# Mutating a nanobody against a ketoacyl synthase III domain protein

The starting design is a 112-residue nanobody that sits against helices and adjoining loops of its target, a beta-ketoacyl-[acyl-carrier-protein] synthase III C-terminal domain-containing protein from the Terrabacteria group.

Target sequence: MKERLDPVTLPNFLRVIHGACERSGYSPEAIDFLAVLHTKRSLHDQLLAALGLRDDQSVYLDHTGHISAADPLIALYEGRRTGRLREGALAVAASAGTGYSWGAVAIEWGER

Starting nanobody: EVQLVESGGGLVQAGGSLRLSCVASGITIRSRTMAWYRQPPGNERDWVATIRGSGTFYADSVKGRFTVSRDNAKNTLYLQMNSLEPEDTATYYCWDLRTFIWGQGTLVTVSS

This is the structural model for those sequences.
Amino acid sequence: MKERLDPVTLPNFLRVIHGACERSGYSPEAIDFLAVLHTKRSLHDQLLAALGLRDDQSVYLDHTGHISAADPLIALYEGRRTGRLREGALAVAASAGTGYSWGAVAIEWGER
Amino acid sequence: EVQLVESGGGLVQAGGSLRLSCVASGITIRSRTMAWYRQPPGNERDWVATIRGSGTFYADSVKGRFTVSRDNAKNTLYLQMNSLEPEDTATYYCWDLRTFIWGQGTLVTVSS
């Protein structure tokens, strides 16, 4: 991230999500819930659609007003609270750090 | 070896139609999540449409005009493009979510 206004891009999200699934031995097609860094609504919607996910397989954080590394955790919490994220679901949490450091983790939601 | 080969691009007048094909080898496309992207001249690659199982998803700019489908017997993904506009001019790419592999692209030029 330099003078660019937005280092968060669809290709970058897709790349890290793919990597997390590979590392975890899960197919990206098995994703049940997506918890991502707060971003523009349009990018969030495109990411869901590109992965073939419905709106109720994620939470958009427009009411928190936050853009931070904690956003995926907040989305997981809200997903559980609202019933969108249930026991046994495969969730993917994706975030970015400083610079162009991107990360994602695949989570079997529930006891572990 | 996984390969995706696009074809069907060409020059067409505004208002016209084209059908793009993406023949896959090395994978079976049945039920896979696959997508079409496009790269307008001098711009980044933009998402166009996704097929996941029997579900289809579209970018707002193409909804109602483009249809993604597949023929499992021919192992081929299609993009039917109707009511083409000059803004649809781009190289169109086929993409497979599970392998993160792209095709080589097929150029569509829409003249006014």
């Amino acid at each position: 991230m330099k003078e660019r206004l937005d280092p968060v891009t669809l290709p970058n999200f897709l790349r890290v999500i793919h990597g997390a699934c590979e590392r975890s031995g899960y197919s990206p097609e098995a994703i049940d819930f997506l918890a991502v860094l707060h971003t523009k609504r349009s990018l969030h919607d495109q990411l869901l659609a590109a992965l073939g996910l419905r709106d109720d397989q994620s939470v958009y954080l427009d009411h928190t007003g936050h853009i931070s590394a904690a956003d995926p955790l907040i989305a997981l919490y809200e997903g559980r609270r609202t019933g969108r994220l249930r026991e046994g679901a495969l969730a993917v949490a994706a975030s970015a750090g400083t610079g162009y450091s991107w990360g994602a983790v695949a989570i079997e939601w529930g006891e572990r | 070896e996984v390969q995706l080969v696009e074809s069907g691009g060409g020059l067409v007048q505004a208002g016209g139609s084209l059908r793009l094909s993406c023949v896959a080898s090395g994978i079976t496309i049945r039920s896979r999540t696959m997508a079409w992207y496009r790269q307008p001249p001098g711009n980044e690659r933009d998402w166009v449409a996704t097929i996941r199982g029997s579900g289809t998803f579209y970018a707002d700019s193409v909804k109602g005009r483009f249809t993604v489908s597949r023929d499992n017997a021919k192992n081929t993904l299609y993009l039917q493009m109707n009511s083409l506009e000059p803004e649809d001019t781009a190289t169109y790419y086929c993409w497979d979510l599970r392998t993160f592999i792209w095709g080589q692209g097929t150029l569509v030029t829409v003249s006014s």

Numbering is sequential along each chain, not by an antibody scheme. Of the nanobody's three binding loops, CDR1 meets target Glu29, CDR2 lies over target Ala49 to Gly52, and CDR3 reaches target Leu14, Arg15, His18, Pro28, Glu29 and Leu51. Framework Trp47 rests on target Ala49 and Ala50.

Every structure and outcome here is a computed prediction, not a laboratory measurement. Each trial mutates the template, meaning the best nanobody so far, and is compared with it.

## Trial 1: threonine 50 to leucine, arginine 52 to serine

In CDR2, Thr50 hydrogen-bonds to the target backbone at Ala49 and Ala50, and Arg52 does so at Glu29, Ile31 and Leu51. Replacing both is expected to reduce affinity sharply. No reliable pose emerges. Leucine lacks a hydroxyl and serine lacks arginine's reach, so either could be responsible.

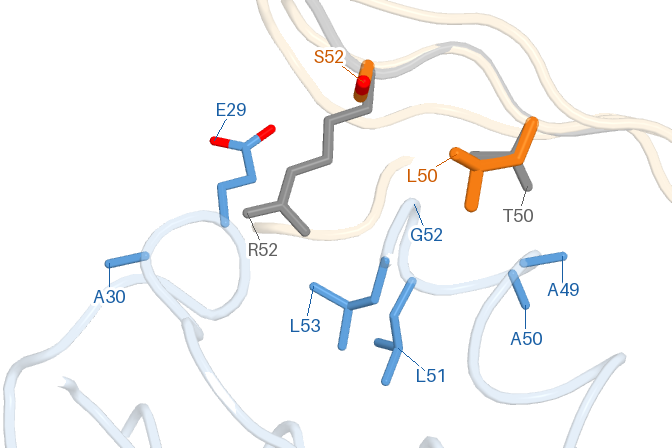
Threonine 50 to leucine and arginine 52 to serine (old side chains gray, new orange), overlaid on the template's pose near target Glu29 and Ala49 to Leu53 (blue). These views use one predicted model apiece and draw its polar contacts as dashes; the text goes by what most predictions agree on, which may be fewer bonds.

## Trial 2: threonine 99 to arginine

Thr99, in CDR3, only grazes target His18. Arginine here is computed to be strongly unfavorable, leaving the placement uncertain. So light a contact explains little, though the added length or charge may fit poorly.

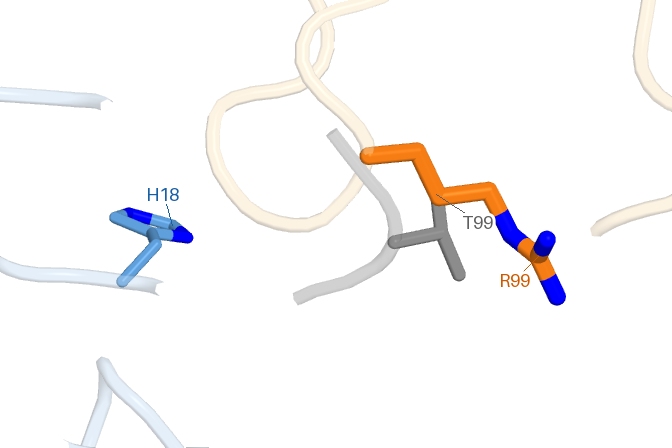
Threonine 99 to arginine, with target His18.

## Trial 3: phenylalanine 100 to leucine

Phe100, also in CDR3, lies against target Leu14, Arg15 and His18. Leucine is expected to reduce affinity, and no convincing pose is found. It remains hydrophobic but probably covers this helical surface less well than a flat ring.

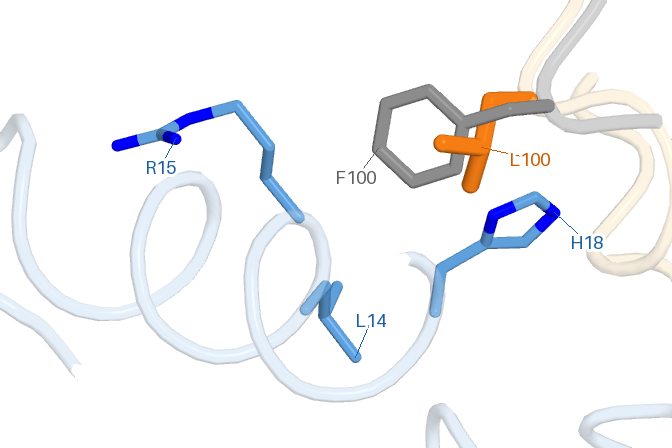
Phenylalanine 100 to leucine, with target Leu14, Arg15 and His18.

## Trial 4: phenylalanine 100 to glutamine

A polar amide replaces the ring on that same target helix. The mutation is computed to be very unfavorable, with no dependable pose. Glutamine presumably sacrifices hydrophobic character as well as shape.

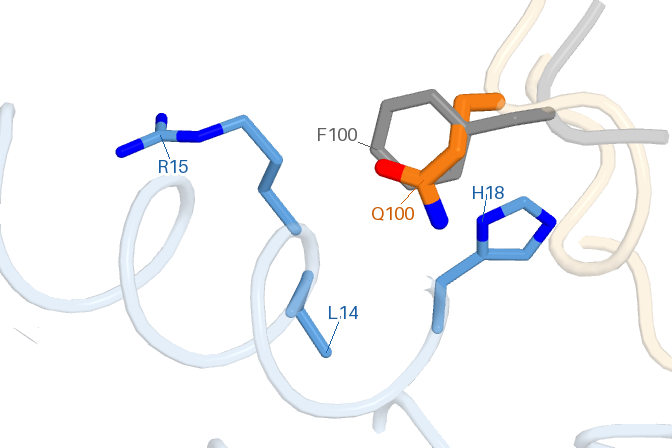
Phenylalanine 100 to glutamine, beside target Leu14, Arg15 and His18.

## Trial 5: serine 31 to asparagine, threonine 50 to leucine

Ser31, in CDR1, makes no consistent target contact, while Thr50 bonds to the target backbone. Together the mutations are expected to reduce affinity greatly, and the pose is unresolved. Suspicion falls on the lost threonine hydroxyl, but asparagine's effect is not separated.

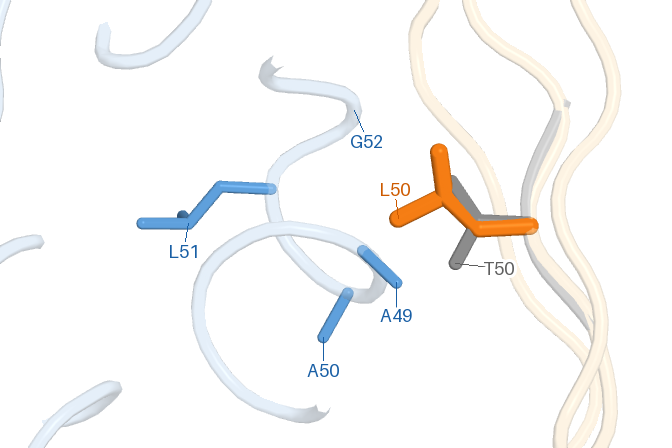
Threonine 50 to leucine, overlaid on the template's pose near target Ala49 to Gly52.

## Trial 6: arginine 52 to phenylalanine, tryptophan 95 to arginine

Arg52 bonds to the target backbone, and CDR3's Trp95 brushes target Leu14 and Ala50. This pair is computed to be highly unfavorable and yields no trustworthy placement. Phenylalanine's ring cannot replace the hydrogen bonds, and Arg95 may put charge in nonpolar surroundings.

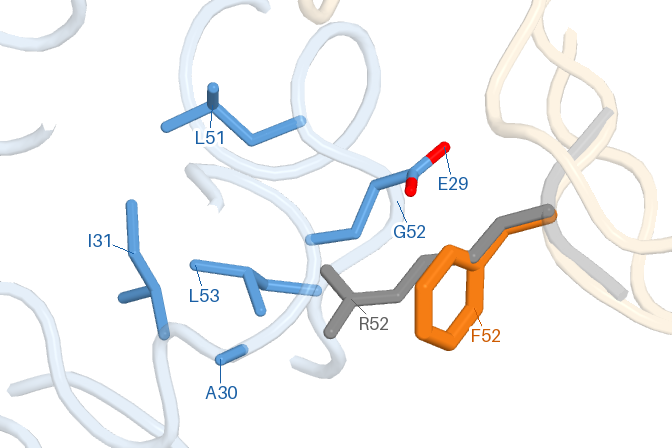
Arginine 52 to phenylalanine, overlaid on the template's pose near target Glu29, Ile31 and Leu51.

## Trial 7: threonine 99 to valine

Thr99, lightly touching target His18, trades its hydroxyl for a methyl. Affinity is expected to stay about level, and the template keeps threonine. Valine makes the same faint contact, suggesting that the hydroxyl matters little.

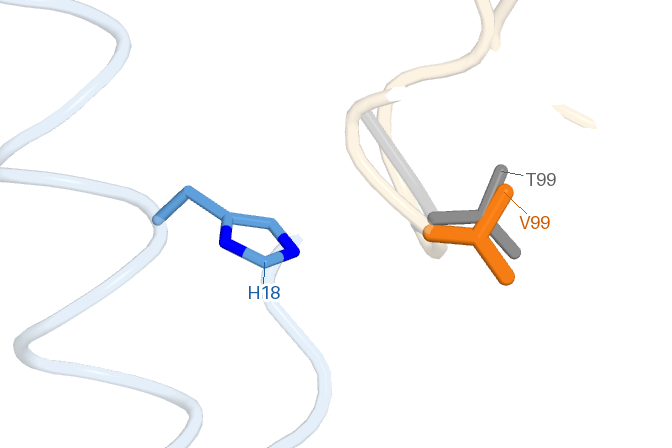
Threonine 99 to valine, with target His18.

## Trial 8: threonine 33 to valine

Thr33, in CDR1, presses against target Glu29 and hydrogen-bonds to it through its own backbone. Valine is expected to enhance affinity and enters the template. Both contacts survive, and nanobody Trp47 now also touches target Gln46. A backbone bond needs no hydroxyl, so a similarly shaped nonpolar side chain may be easier to bury.

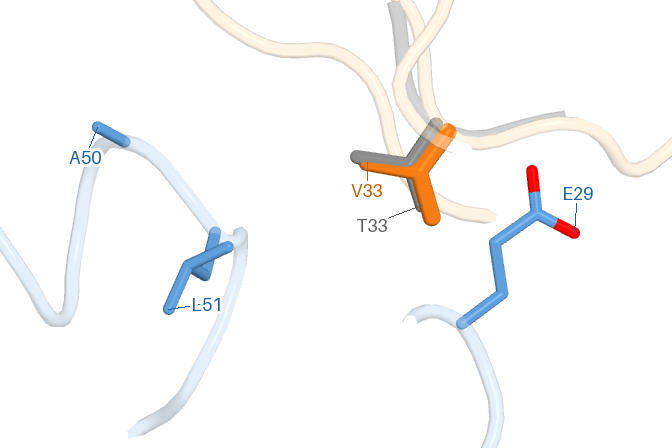
Threonine 33 to valine, with target Glu29, Ala50 and Leu51.

## Trial 9: arginine 52 to aspartate

In this template, Arg52 bonds to the backbone of target Glu29 and Leu51 and rests on target Gly52. Reversing its charge is computed to be unfavorable. The nanobody adopts a different pose, with Asp52 forming a salt bridge to target Arg4. Aspartate cannot donate hydrogen bonds to backbone carbonyls, which probably destabilizes the original arrangement.

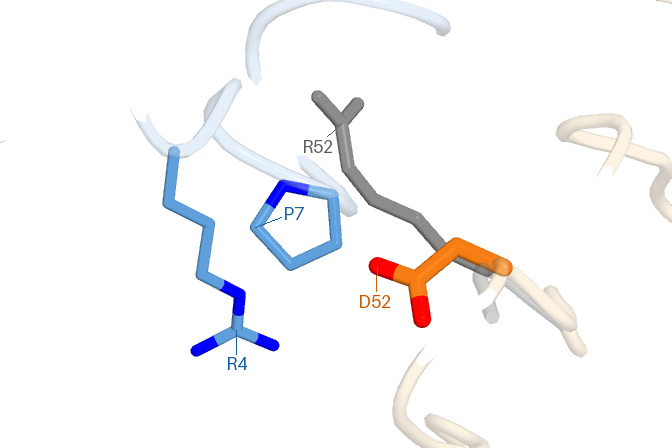
Arginine 52 to aspartate near target Arg4 and Pro7, with the template overlaid on the variant's pose.

## Trial 10: valine 33 to isoleucine, arginine 98 to tryptophan

Both residues contact target Glu29. CDR3's Arg98 forms a salt bridge with it, and also makes a backbone hydrogen bond to target His18. A large reduction in affinity is expected, and no clear pose remains. Extra bulk at either position could crowd the glutamate.

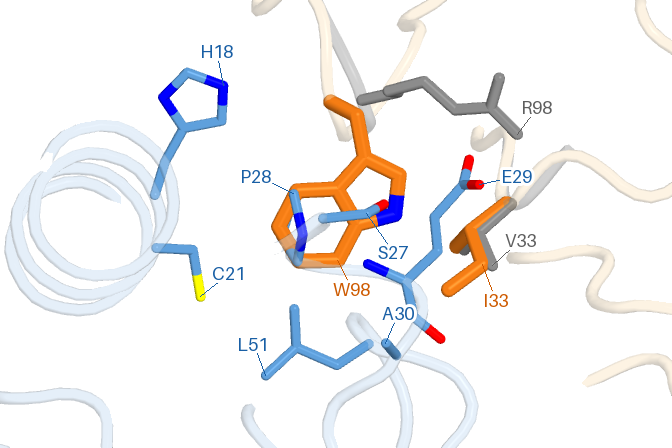
Valine 33 to isoleucine and arginine 98 to tryptophan, overlaid on the template's pose near target His18, Pro28 and Glu29.

## Trial 11: glycine 55 to serine, phenylalanine 57 to tryptophan

In CDR2, Gly55 has no steady target contact, while Phe57 covers target Ala49 and Gly52. The combination is computed to be favorable, and both mutations join the template. Trp57 covers the same residues, Ser55 makes no lasting contact, and nanobody Thr50 regains a bond to target Ala49's backbone. The broader ring may suit these small residues, or serine may steady the loop.

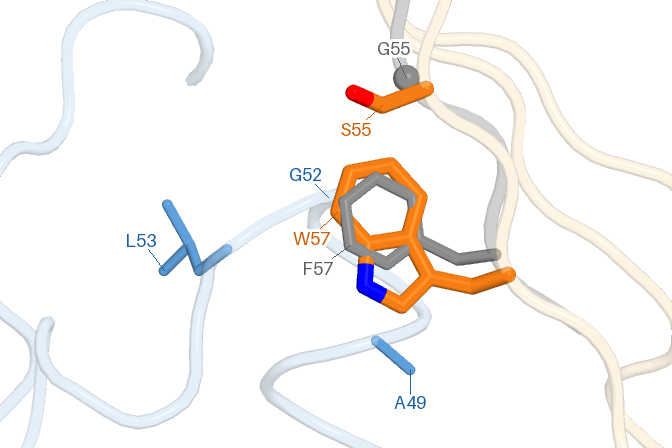
Glycine 55 to serine and phenylalanine 57 to tryptophan, with target Ala49, Gly52 and Leu53.

## Trial 12: arginine 98 to leucine

Arg98 supplies the salt bridge to target Glu29. With leucine, little change in affinity is expected, so the template retains arginine. Leu98 keeps the backbone bond to target His18 and lies against target Pro28 and Glu29. Nanobody Trp47 and Trp95 gain packing on target Leu10 and Leu14, respectively. These contacts may offset the lost bridge.

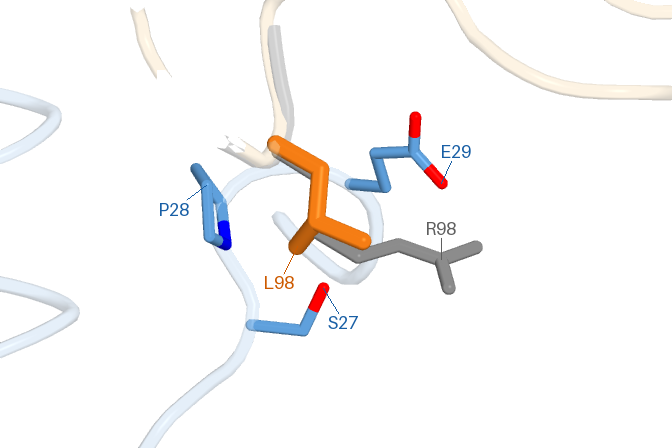
Arginine 98 to leucine, with target Ser27, Pro28 and Glu29.

## Trial 13: leucine 97 to isoleucine

CDR3's Leu97 nestles against target Pro28, Glu29 and Leu51. Its isomer is expected to reduce affinity. Ile97 touches the same residues, and nanobody Tyr37 even gains contact with target Leu14, so the contacts do not explain the loss. Branching nearer the backbone may fit less comfortably.

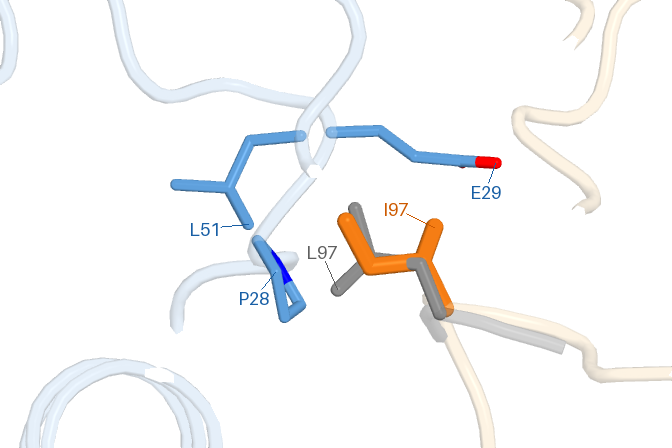
Leucine 97 to isoleucine, with target Pro28, Glu29 and Leu51.

## Trial 14: threonine 99 to tyrosine, phenylalanine 100 to valine

Thr99 skims target His18, while Phe100 spans target Leu14, Arg15 and His18. The pair is computed to be markedly unfavorable, without a credible pose. Losing the Phe100 ring could suffice, although tyrosine's bulk may contribute.

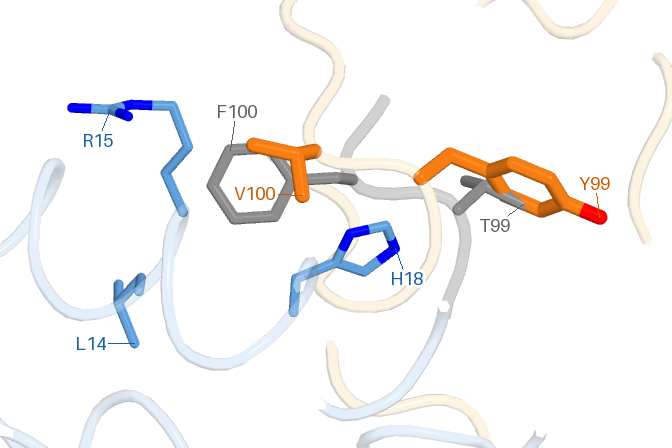
Threonine 99 to tyrosine and phenylalanine 100 to valine, with target Leu14, Arg15 and His18.

## Trial 15: arginine 32 to tyrosine, tryptophan 57 to phenylalanine

CDR1's Arg32 just reaches target Glu29, and Trp57 covers target Ala49 and Gly52. These mutations are expected to reduce affinity substantially. Yet Tyr32 packs against the glutamate, and Phe57 keeps tryptophan's partners. The smaller ring or the loss of positive charge near the glutamate could be responsible.

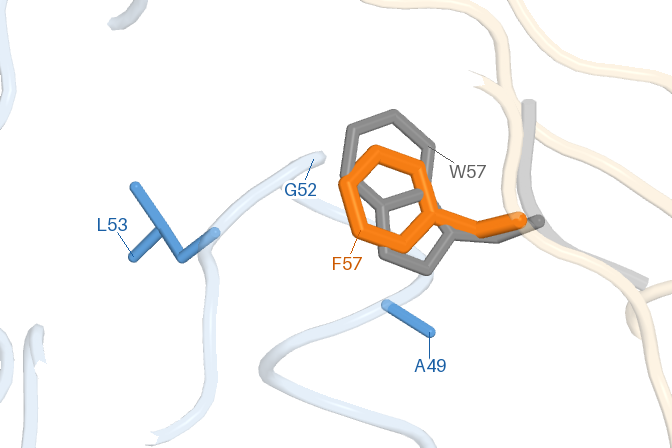
Tryptophan 57 to phenylalanine, with target Ala49, Gly52 and Leu53.

## Trial 16: threonine 50 to glutamine, arginine 52 to asparagine

Thr50 bonds to the target backbone at Ala49 and Ala50, and Arg52 now at Glu29, Leu51 and Gly52. Substituting amides is computed to be very unfavorable, and the placement becomes uncertain. Both can donate hydrogen bonds, but their lengths probably mismatch the site.

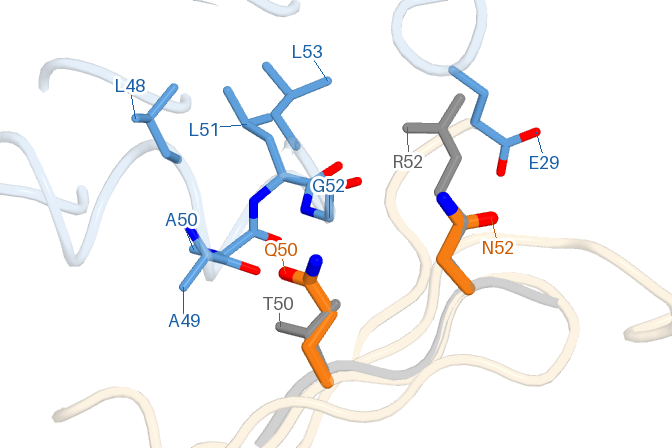
Threonine 50 to glutamine and arginine 52 to asparagine, overlaid on the template's pose near target Glu29 and Ala49 to Gly52.

## Trial 17: threonine 50 to tyrosine, phenylalanine 100 to tryptophan

Thr50 sits against target Ala50, and Phe100 against target Leu14, Arg15 and His18. Enlarging both is expected to reduce affinity steeply. No firm pose results, perhaps because one or both rings are too large.

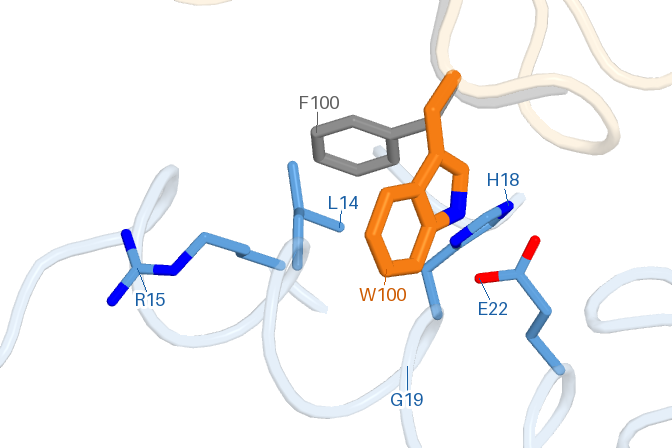
Phenylalanine 100 to tryptophan, overlaid on the template's pose near target Leu14, Arg15 and His18.

## Trial 18: threonine 50 to valine, arginine 52 to asparagine

Both of CDR2's links to the target backbone change. The result is computed to be strongly unfavorable, with no reliable pose. Valine preserves threonine's shape without its hydroxyl, and asparagine is much shorter than arginine, so either could break the bonding.

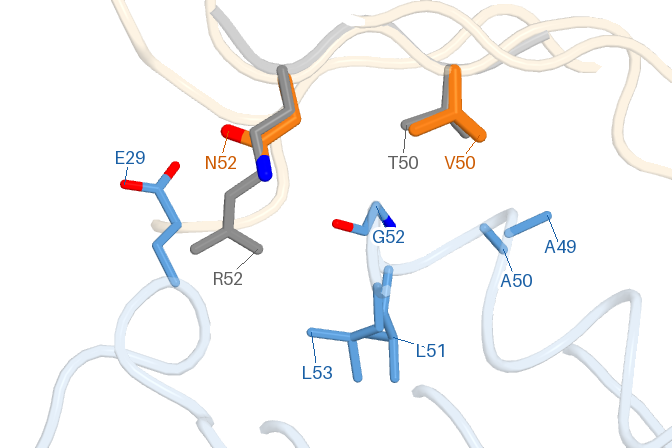
Threonine 50 to valine and arginine 52 to asparagine, overlaid on the template's pose near target Glu29 and Ala49 to Gly52.

## Trial 19: phenylalanine 100 to lysine

The ring against target Leu14, Arg15 and His18 becomes a flexible, charged chain. Lysine is expected to reduce affinity greatly and leaves the pose undetermined. It probably loses ring packing and may be repelled by target Arg15.

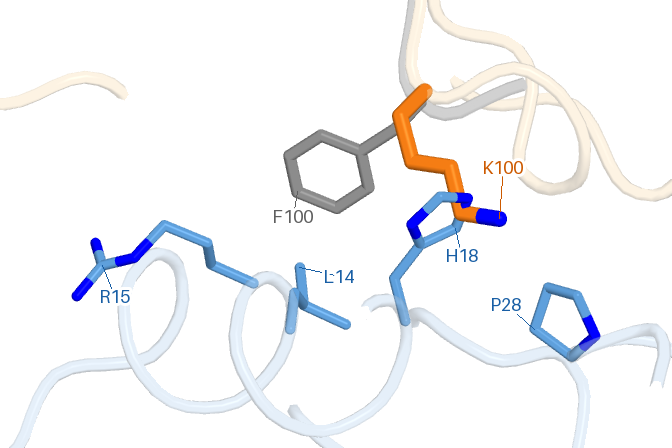
Phenylalanine 100 to lysine, overlaid on the template's pose near target Leu14, Arg15 and His18.

## The resulting design

The best design comes from trial 11 and carries threonine 33 to valine, glycine 55 to serine and phenylalanine 57 to tryptophan. Its predicted affinity is far better than the starting design's, with moderate confidence in the interface.

Final nanobody: EVQLVESGGGLVQAGGSLRLSCVASGITIRSRVMAWYRQPPGNERDWVATIRGSSTWYADSVKGRFTVSRDNAKNTLYLQMNSLEPEDTATYYCWDLRTFIWGQGTLVTVSS

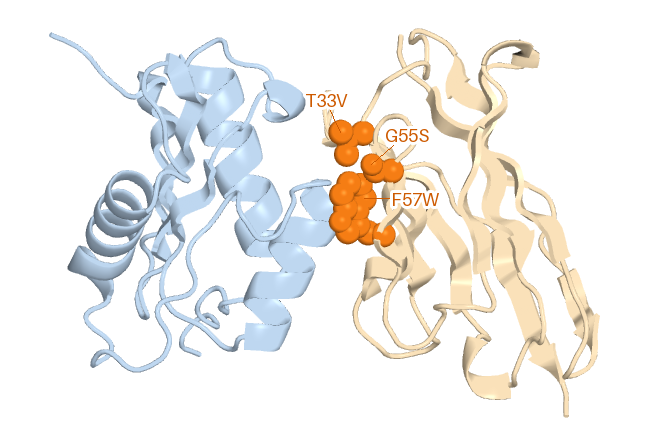
The whole final complex, with the target pale blue, the nanobody pale orange and the mutated side chains as orange spheres.

## What this target wants

The predictions favor nanobody Thr50 and Arg52 as hydrogen-bond donors to the target backbone, although Thr50 is never mutated alone. They favor Phe100's ring on target Leu14, Arg15 and His18, Leu97 against target Pro28 and Leu51, and compact, nonpolar Val33 beside target Glu29. Trp57 over target Ala49 and Gly52 is favored together with Ser55.

Nanobody position 98 accepts arginine or leucine, and position 99 threonine or valine. The predictions argue against aspartate at 52, isoleucine at 97, arginine at 99, and leucine, glutamine or lysine at 100. Nanobody Asp96 remains near the like-charged target Glu29, a possible repulsion that is untested.